Biochemist: The target is a 4Fe-4S ferredoxin-type domain-containing protein from unclassified Candidatus Riflebacteria.

Target sequence: MHSRRYVNYRLGGGEWVPRFISSLDQKRCNQCCTCVQLCPASVFKRTVKGTVEPINRQDCIGCTVCERHCPAHAITCSAPAGEELPK

Starting nanobody, numbered sequentially like the target: DVQLVESGGGLVQPGGSLRLSCAASGDTSNIFAEGWYRQAPGKQRELVATILSFGGTKYADSVKGRFTISRDNAKNTVYLQMNSLRPEDTAVYYCNAIYLEDDRPPIFYWGQGTLVTVSS

Co-folded model of the target and the binder:
């Protein structure tokens, strides 16, 4: 099966290969909610248990903002080859 | 660098409408996504709506069906049409741009904010 590469475009037409939310390490996470506040697709939520989780990962747009701005370095983004996103 | 300037905020009655504008200037070619966030007094900043450079949109659940984000590429301007406004929509609204260069971390650019007050 041939895998398609996902590319998105920046406003000037340049290609961007998205890197999607792969994991959130609960041991490293300090529950600061920076990813909840900043994610442009509302991927992350603070649960009623008080943990931060990527419950809407199907909405991820691959911008890597969460990875870059996590002060505890708990978030990893990756480019999943051939993986389909929900809806 | 990118500069973002919001406009269109103001006082409006419940059920009313407002249209916010966010004009971008500077080096806009690497913008990947633009959006609106809001912050009410004493609360954390929250996402309202996002528009991708290729046209996809996303909305916070609290505004779906009432708010519409759009982009005029010729003017480098993003709009937020806010209908059926409620008192809980009262906040400072900030536009934002996500700027992505190859092999570099993403950069958030923010506007100065524009106040929306929904009150009878």
């Amino acid at each position: 099966m041939h895998s398609r590469r996902y590319v998105n475009y920046r406003l000037g037409g340049g290609e961007w290969v998205p890197r999607f939310i792969s994991s959130l390490d609960q041991k490293r996470c300090n529950q600061c909610c920076t990813c909840v506040q900043l994610c442009p697709a509302s991927v992350f939520k603070r649960t009623v248990k008080g943990t931060v989780e990527p419950i809407n990962r199907q909405d991820c747009i691959g911008c890597t903002v969460c990875e870059r701005h996590c002060p505890a370095h708990a978030i990893t983004c990756s480019a999943p080859a051939g993986e389909e996103l929900p809806k | 660098d990118v500069q973002l300037v919001e406009s269109g905020g103001g006082l409006v009655q419940p059920g009313g409408s407002l249209r916010l504008s966010c004009a971008a200037s500077g080096d806009t070619s690497n913008i990947f996504a633009e959006g609106w966030y809001r912050q009410a007094p004493g609360k954390q900043r929250e996402l309202v709506a996002t528009i991708l450079s290729f046209g996809g949109t996303k909305y916070a659940d609290s505004v779906k069906g009432r708010f519409t984000i759009s982009r005029d590429n010729a003017k480098n301007t993003v709009y937020l049409q806010m209908n059926s406004l409620r008192p809980e929509d009262t906040a400072v609204y900030y536009c934002n741009a996500i700027y992505l260069e190859d092999d570099r971390p993403p950069i958030f650019y923010w506007g100065q904010g524009t106040l929306v007050t929904v009150s009878s």

All the structures and binding outcomes here are computed rather than measured.

What do L52→F in the nanobody's CDR2 and L100→N in CDR3 do?

Structural biologist: Together they are predicted to improve binding greatly, and this mutant becomes the parent. Where L52 meets only the target's I61, the larger ring also reaches P40 and A41. N100 gives up leucine's contact with target W16, but keeps the backbone hydrogen bond to R10 and adds one through its amide. Either substitution could account for the gain.

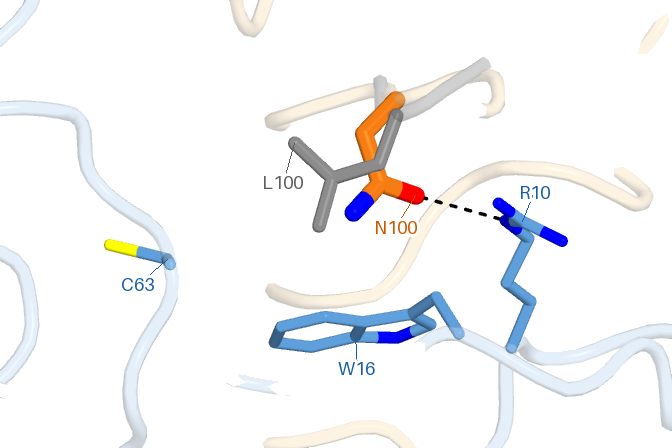
L100→N beside target R10, W16 and C63, with the old side chain gray, the new one orange and target residues blue. Throughout, dashed lines are the polar contacts of just the one model drawn; the discussion ignores those that don't recur across predictions.

Biochemist: What about P106→A and F108→L in CDR3?

Structural biologist: That mutant scores below the parent. P106 rests against V65 and R68 on a target helix, and alanine trades that fit for a backbone hydrogen bond to R68. L108 keeps phenylalanine's target partners, L38, V65 and H69, so the missing proline is the likelier cause. The binder's D102 also loses its salt bridge to target R10.

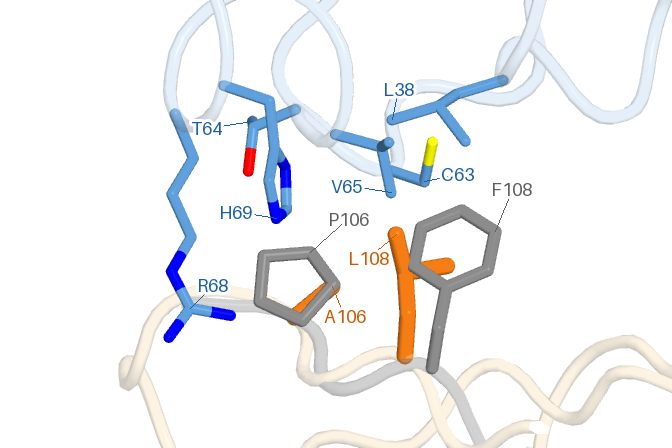
P106→A and F108→L with target L38, V65, R68 and H69.

Biochemist: And T28→I in CDR1 with I98→P in CDR3?

Structural biologist: They are predicted to impair binding. I28 makes fuller contact with target L11, and P98 still meets P40, but the binder's framework residues Q44 and L47 lose hold of target Q37 and P40, respectively. Proline may distort the base of CDR3 and shift the nearby framework.

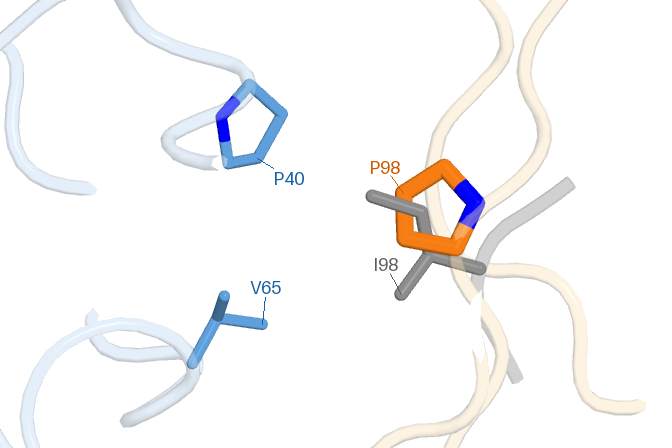
I98→P near target P40 and V65.

Biochemist: How do F52→D and P106→G fare?

Structural biologist: They score far below the parent. Aspartate loses the ring's contacts with target P40, A41 and I61, a nonpolar patch that probably suits a charge poorly. Glycine forms backbone hydrogen bonds to target T64 and H69, but has no side chain to set against V65 and R68.

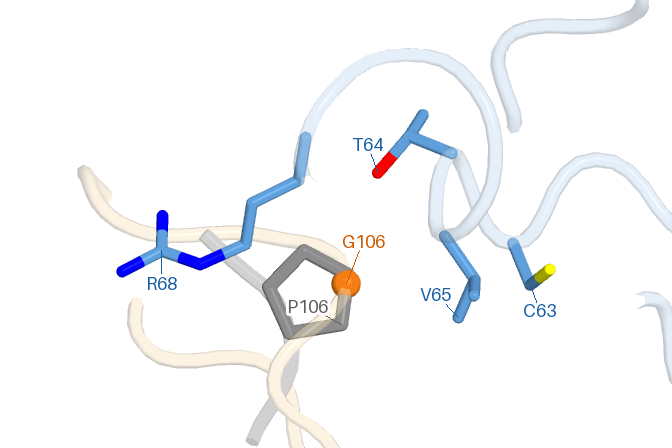
P106→G beside target T64, V65 and R68.

Biochemist: What happens with S29→I and A33→G in CDR1?

Structural biologist: The pair is predicted to impair binding. I29 adds a backbone hydrogen bond with target L11 and leans on G12, while G33 loses alanine's faint touch on P40. The binder's F52 also slips off target A41, and its F108 off H69. Glycine may loosen the loop, though its effect isn't isolated.

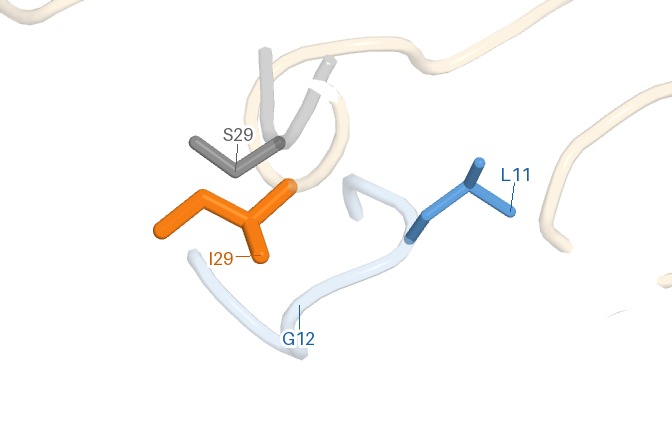
S29→I next to target L11 and G12.

Biochemist: And S53→W with F54→L in CDR2?

Structural biologist: This mutant scores below the parent. The serine hydroxyl bonds to the backbone of target Y9. Tryptophan lies along Y9, R10 and L11 without making that bond, and L54 loses a marginal contact with target N8. Added bulk seems a poor exchange for a well-placed hydroxyl.

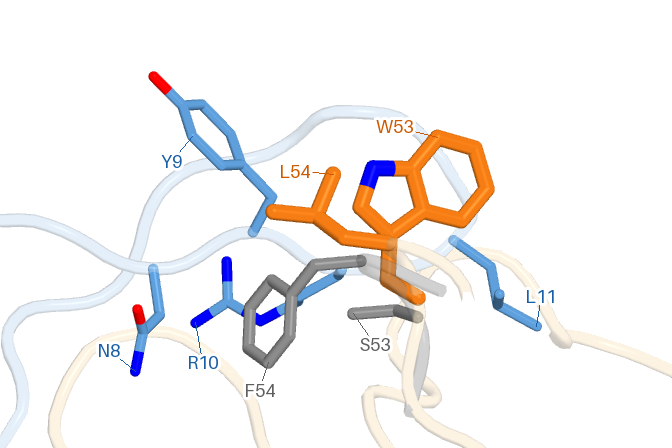
S53→W and F54→L along target N8, Y9, R10 and L11.

Biochemist: Suppose G56→R in CDR2 comes with R104→L, P105→Y and F108→M in CDR3?

Structural biologist: That combination is predicted to improve binding, and all four pass into the new parent. M108 keeps the contacts with target L38, V65 and H69, and Y105 the one with R68. R56 only grazes target I61, and L104 has no stable partner. Nearby, the binder's I98, P106 and W110 gain contacts with target V65, T64 and L38, respectively. Flexible methionine may let this surface settle, but no single substitution can take the credit.

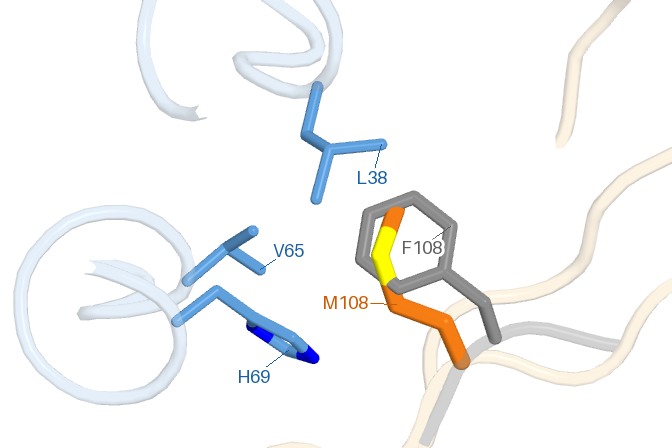
F108→M among target L38, V65 and H69.

Biochemist: What about N30→S in CDR1 with the reversal Y105→P?

Structural biologist: It scores level with the parent, which stays. Serine has less contact with target R10 than asparagine does, and proline meets target R68 as tyrosine does. The aromatic ring at 105 therefore looks dispensable.

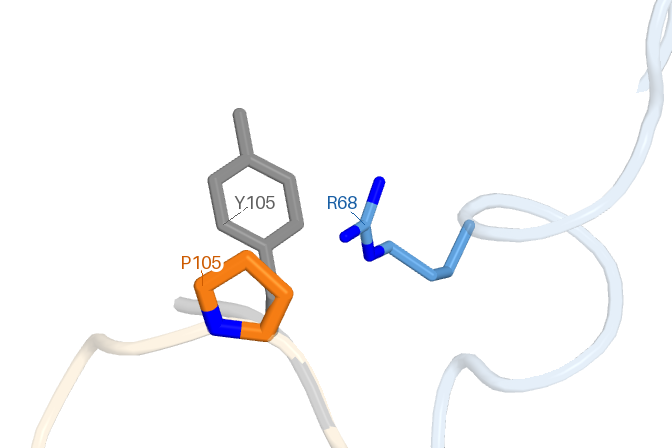
Y105→P beside target R68.

Biochemist: And S29→Y, I31→L and E34→L in CDR1, together with I98→E?

Structural biologist: These are predicted to impair binding severely. The mutant has no reliably modelled placement on the target, so its contacts can't be read. In the parent, I31 lies against target L11 and pairs with its backbone, while I98 sits on target P40 and V65. A charge between those nonpolar residues is one plausible cause.

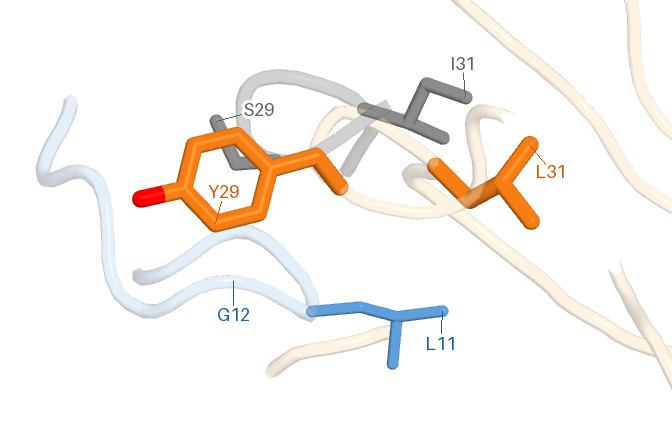
S29→Y and I31→L with target L11 and G12.

Biochemist: What do Y99→S and E101→D do in CDR3?

Structural biologist: They score above the parent, and both are carried forward. E101 only brushes target R10, whereas D101 makes a backbone hydrogen bond to it, although the binder's P106 loses target T64. Neither residue at 99 has a lasting target contact, so any contribution there is probably through loop shape.

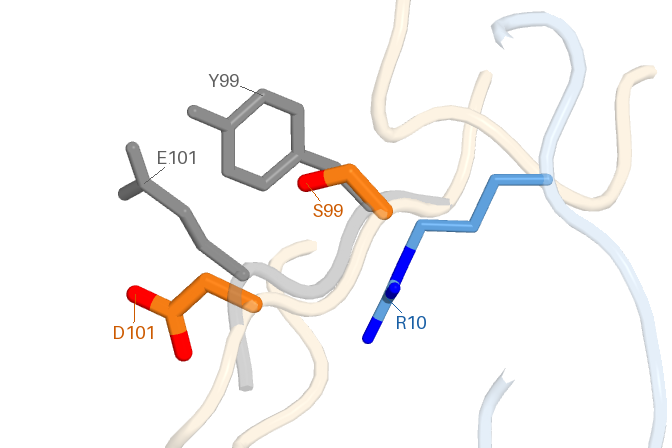
E101→D and Y99→S with target R10.

Biochemist: How about S29→R with Y105→L?

Structural biologist: Predicted binding is essentially unchanged, so neither is kept. R29 preserves the backbone pairing with target G12 and adds some contact there, while L105 takes over against target R68. A bond between backbones can plausibly accommodate quite different side chains.

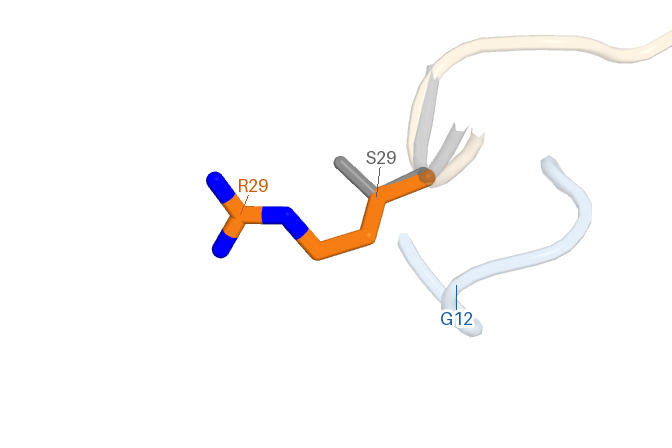
S29→R next to target G12.

Biochemist: And D102→Q with P106→F in CDR3?

Structural biologist: That mutant scores far below the parent. Q102 loses only a glancing contact with target R10. F106, however, leaves proline's site on target V65 and R68 for W16, C63 and T64, which suggests that the larger ring doesn't fit the original spot.

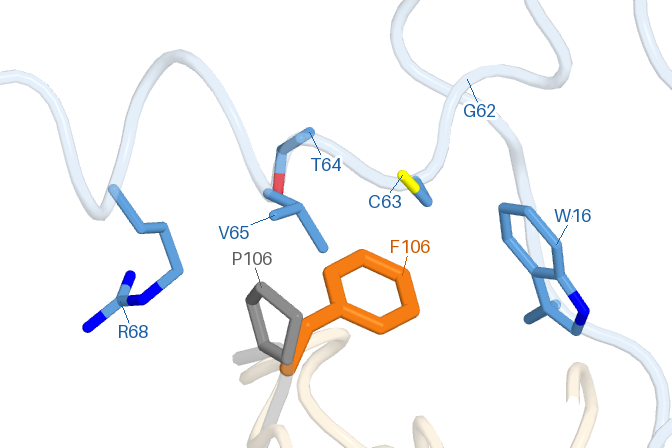
P106→F amid target W16, C63, T64, V65 and R68.

Biochemist: What comes of F52→G and D102→I?

Structural biologist: They score about the same as the parent, which is retained. Glycine gives up target P40, A41 and I61, and the binder's F54 moves from I61 to Y9. The contacts don't explain why this costs so little, but the ring at 52 appears not to be essential. I102 still skims target R10, and that tolerance points to position 106 in the previous mutant.

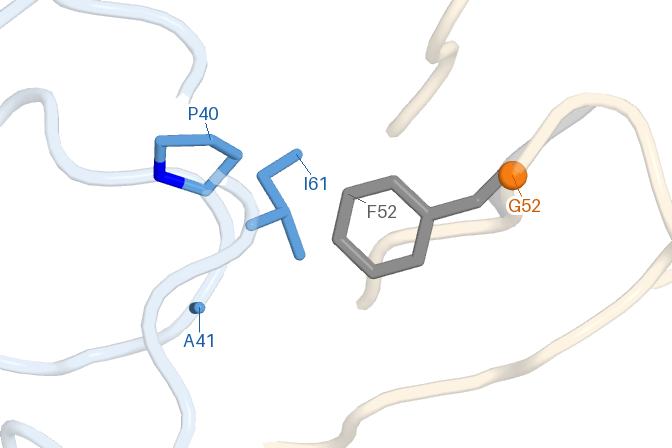
F52→G facing target P40, A41 and I61.

Biochemist: What about S53→T and F54→I?

Structural biologist: There is no appreciable change in predicted binding, and the parent stands. Threonine also has a hydroxyl, and it keeps the bond to the backbone of target Y9 along with the R10 and L11 contacts. I54 lets go of target I61, apparently at little cost.

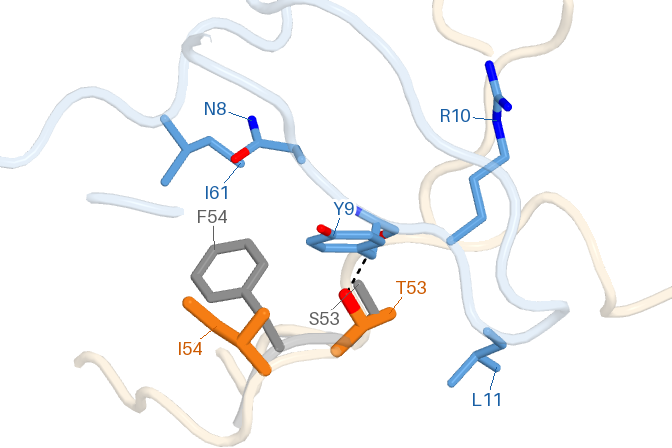
S53→T and F54→I with target Y9, R10, L11 and I61.

Biochemist: Now T28→W, N30→D, K58→V and N100→E, across all three CDRs?

Structural biologist: The set is predicted to impair binding. V58 still touches target A41 but cannot form lysine's salt bridge with D59. E100 loses asparagine's hydrogen bonds to target R10, the neighbouring D101 loses its own, and D30 hardly reaches that arginine. Placing acids near a positive charge evidently doesn't ensure pairing, and W28's contact with target L11 doesn't compensate.

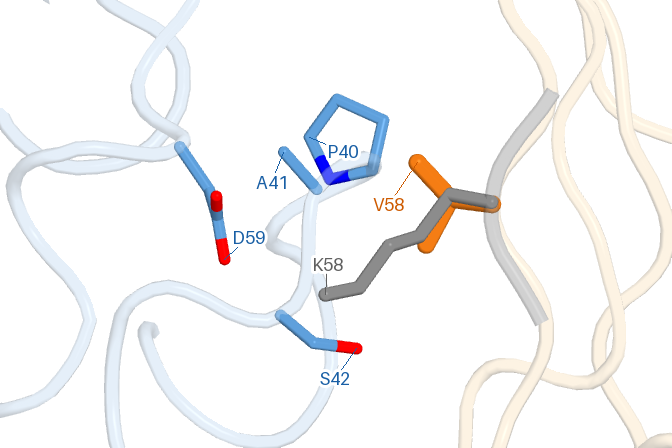
K58→V near target A41 and D59.

Biochemist: And F32→Y in CDR1 with N100→S?

Structural biologist: The mutant scores below the parent. Y32 stays against target W16, I61 and C63 and adds a hydrogen bond to the C63 backbone. The shorter S100 loses the hydrogen bonds to target R10 and the contact that N100 makes with W16 in this parent, which probably explains the drop.

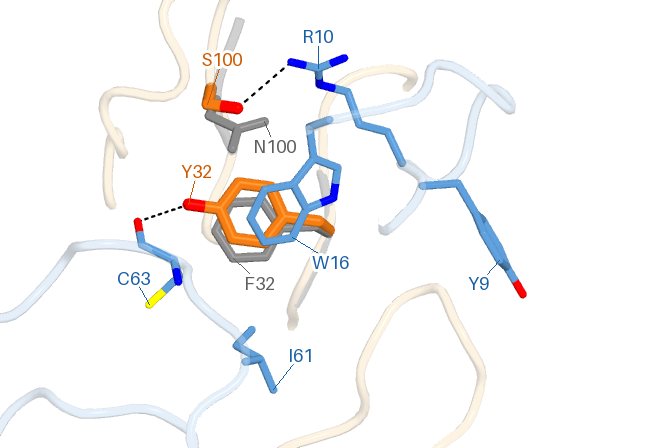
F32→Y and N100→S with target R10, W16, I61 and C63.

Biochemist: How do S53→L and I98→K fare?

Structural biologist: They are predicted to impair binding greatly, and no trustworthy arrangement of the complex emerges. Leucine lacks the hydroxyl that bonds to target Y9, and lysine would bring a charge to target P40 and V65. Both mutants with a charge at 98 behave this way, although each carries other substitutions.

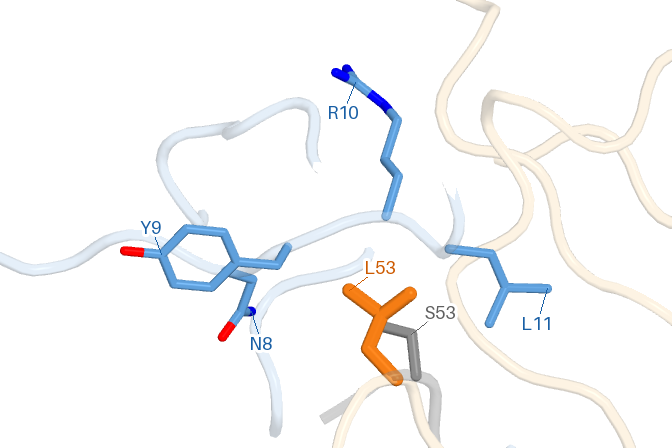
S53→L laid onto the parent's pose, beside target N8, Y9, R10 and L11.

Biochemist: What about F54→Y and D101→K?

Structural biologist: They score on a par with the parent and aren't adopted. Y54 loses target I61, and K101 loses the backbone bond to target R10. That cautions against crediting the earlier gain from Y99→S and E101→D to this bond alone.

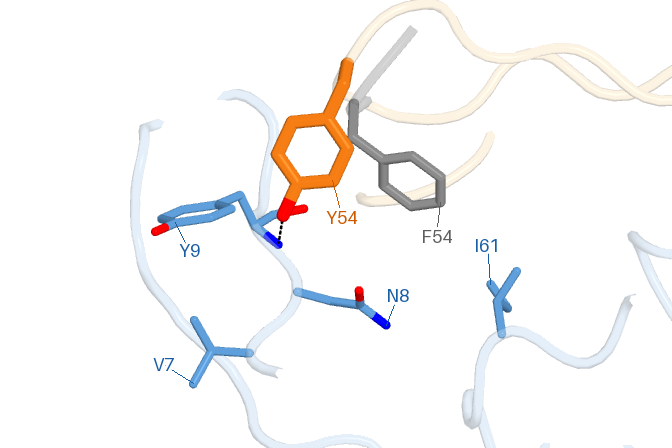
F54→Y near target N8, Y9 and I61.

Biochemist: And N100→V with P106→L?

Structural biologist: This pair scores far below the parent. Valine keeps the backbone bond to target R10 but has no amide for the side-chain bond. L106 still meets target V65 and R68, yet the binder's Y105 loses R68 and its D101 loses the bond to R10. New R10 contacts from the binder's N30, F32 and D102 don't offset this. Proline's rigidity may matter as much as its contacts.

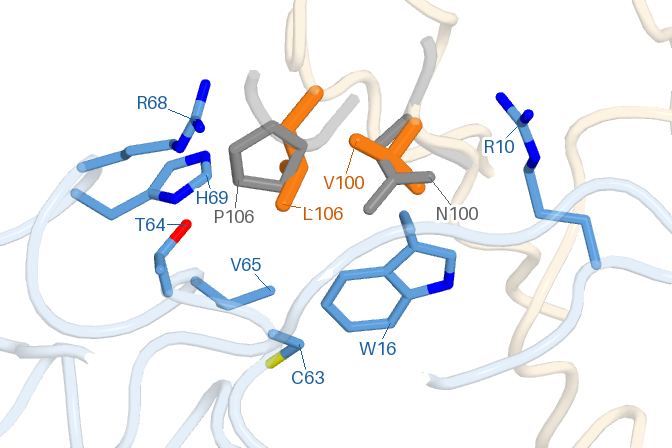
P106→L and N100→V with target R10, W16, V65 and R68.

Biochemist: Which design comes out best overall?

Structural biologist: The current parent, carrying L52→F, G56→R, Y99→S, L100→N, E101→D, R104→L, P105→Y and F108→M. It scores far above the starting nanobody, and its interface is predicted with confidence.

Its sequence: DVQLVESGGGLVQPGGSLRLSCAASGDTSNIFAEGWYRQAPGKQRELVATIFSFGRTKYADSVKGRFTISRDNAKNTVYLQMNSLRPEDTAVYYCNAISNDDDLYPIMYWGQGTLVTVSS

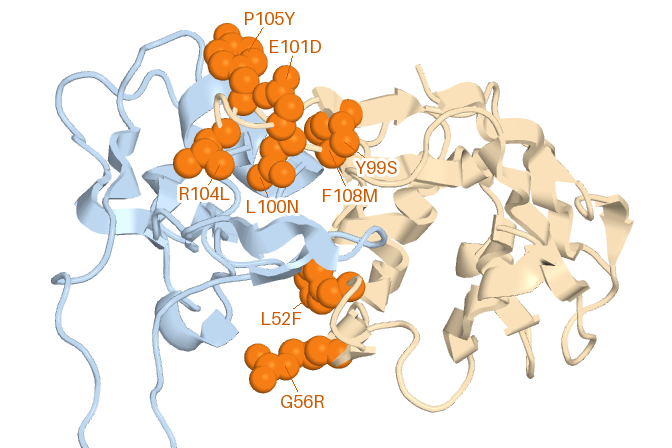
The whole final complex, with the target pale blue, the binder pale orange and side chains that differ from the start as orange spheres.

Biochemist: So what does this target want from a binder?

Structural biologist: The predictions favor hydrogen bonds along the target's Y9 to G12, next to nonpolar contact around its L38, P40, I61 and V65. On the polar side, the binder supplies backbone pairing from positions 29 and 31, a small hydroxyl side chain at 53, and asparagine at 100 for target R10. Its lysine at 58 pairs with target D59.

On the nonpolar side, the favored binder has an aromatic ring at 32, isoleucine at 98, proline at 106 and a hydrophobic residue such as methionine at 108. Its Y37, L47, T50 and W110 cover target L38 and P40, though they are never varied. Binder positions 52, 54, 101, 102 and 105 have more latitude.

The predictions disfavor mutants that replace P106 or N100, put a charge or proline at 98, add bulk at 53, or place aspartate at 52. Since the substitutions always come in groups, each of these preferences remains an inference.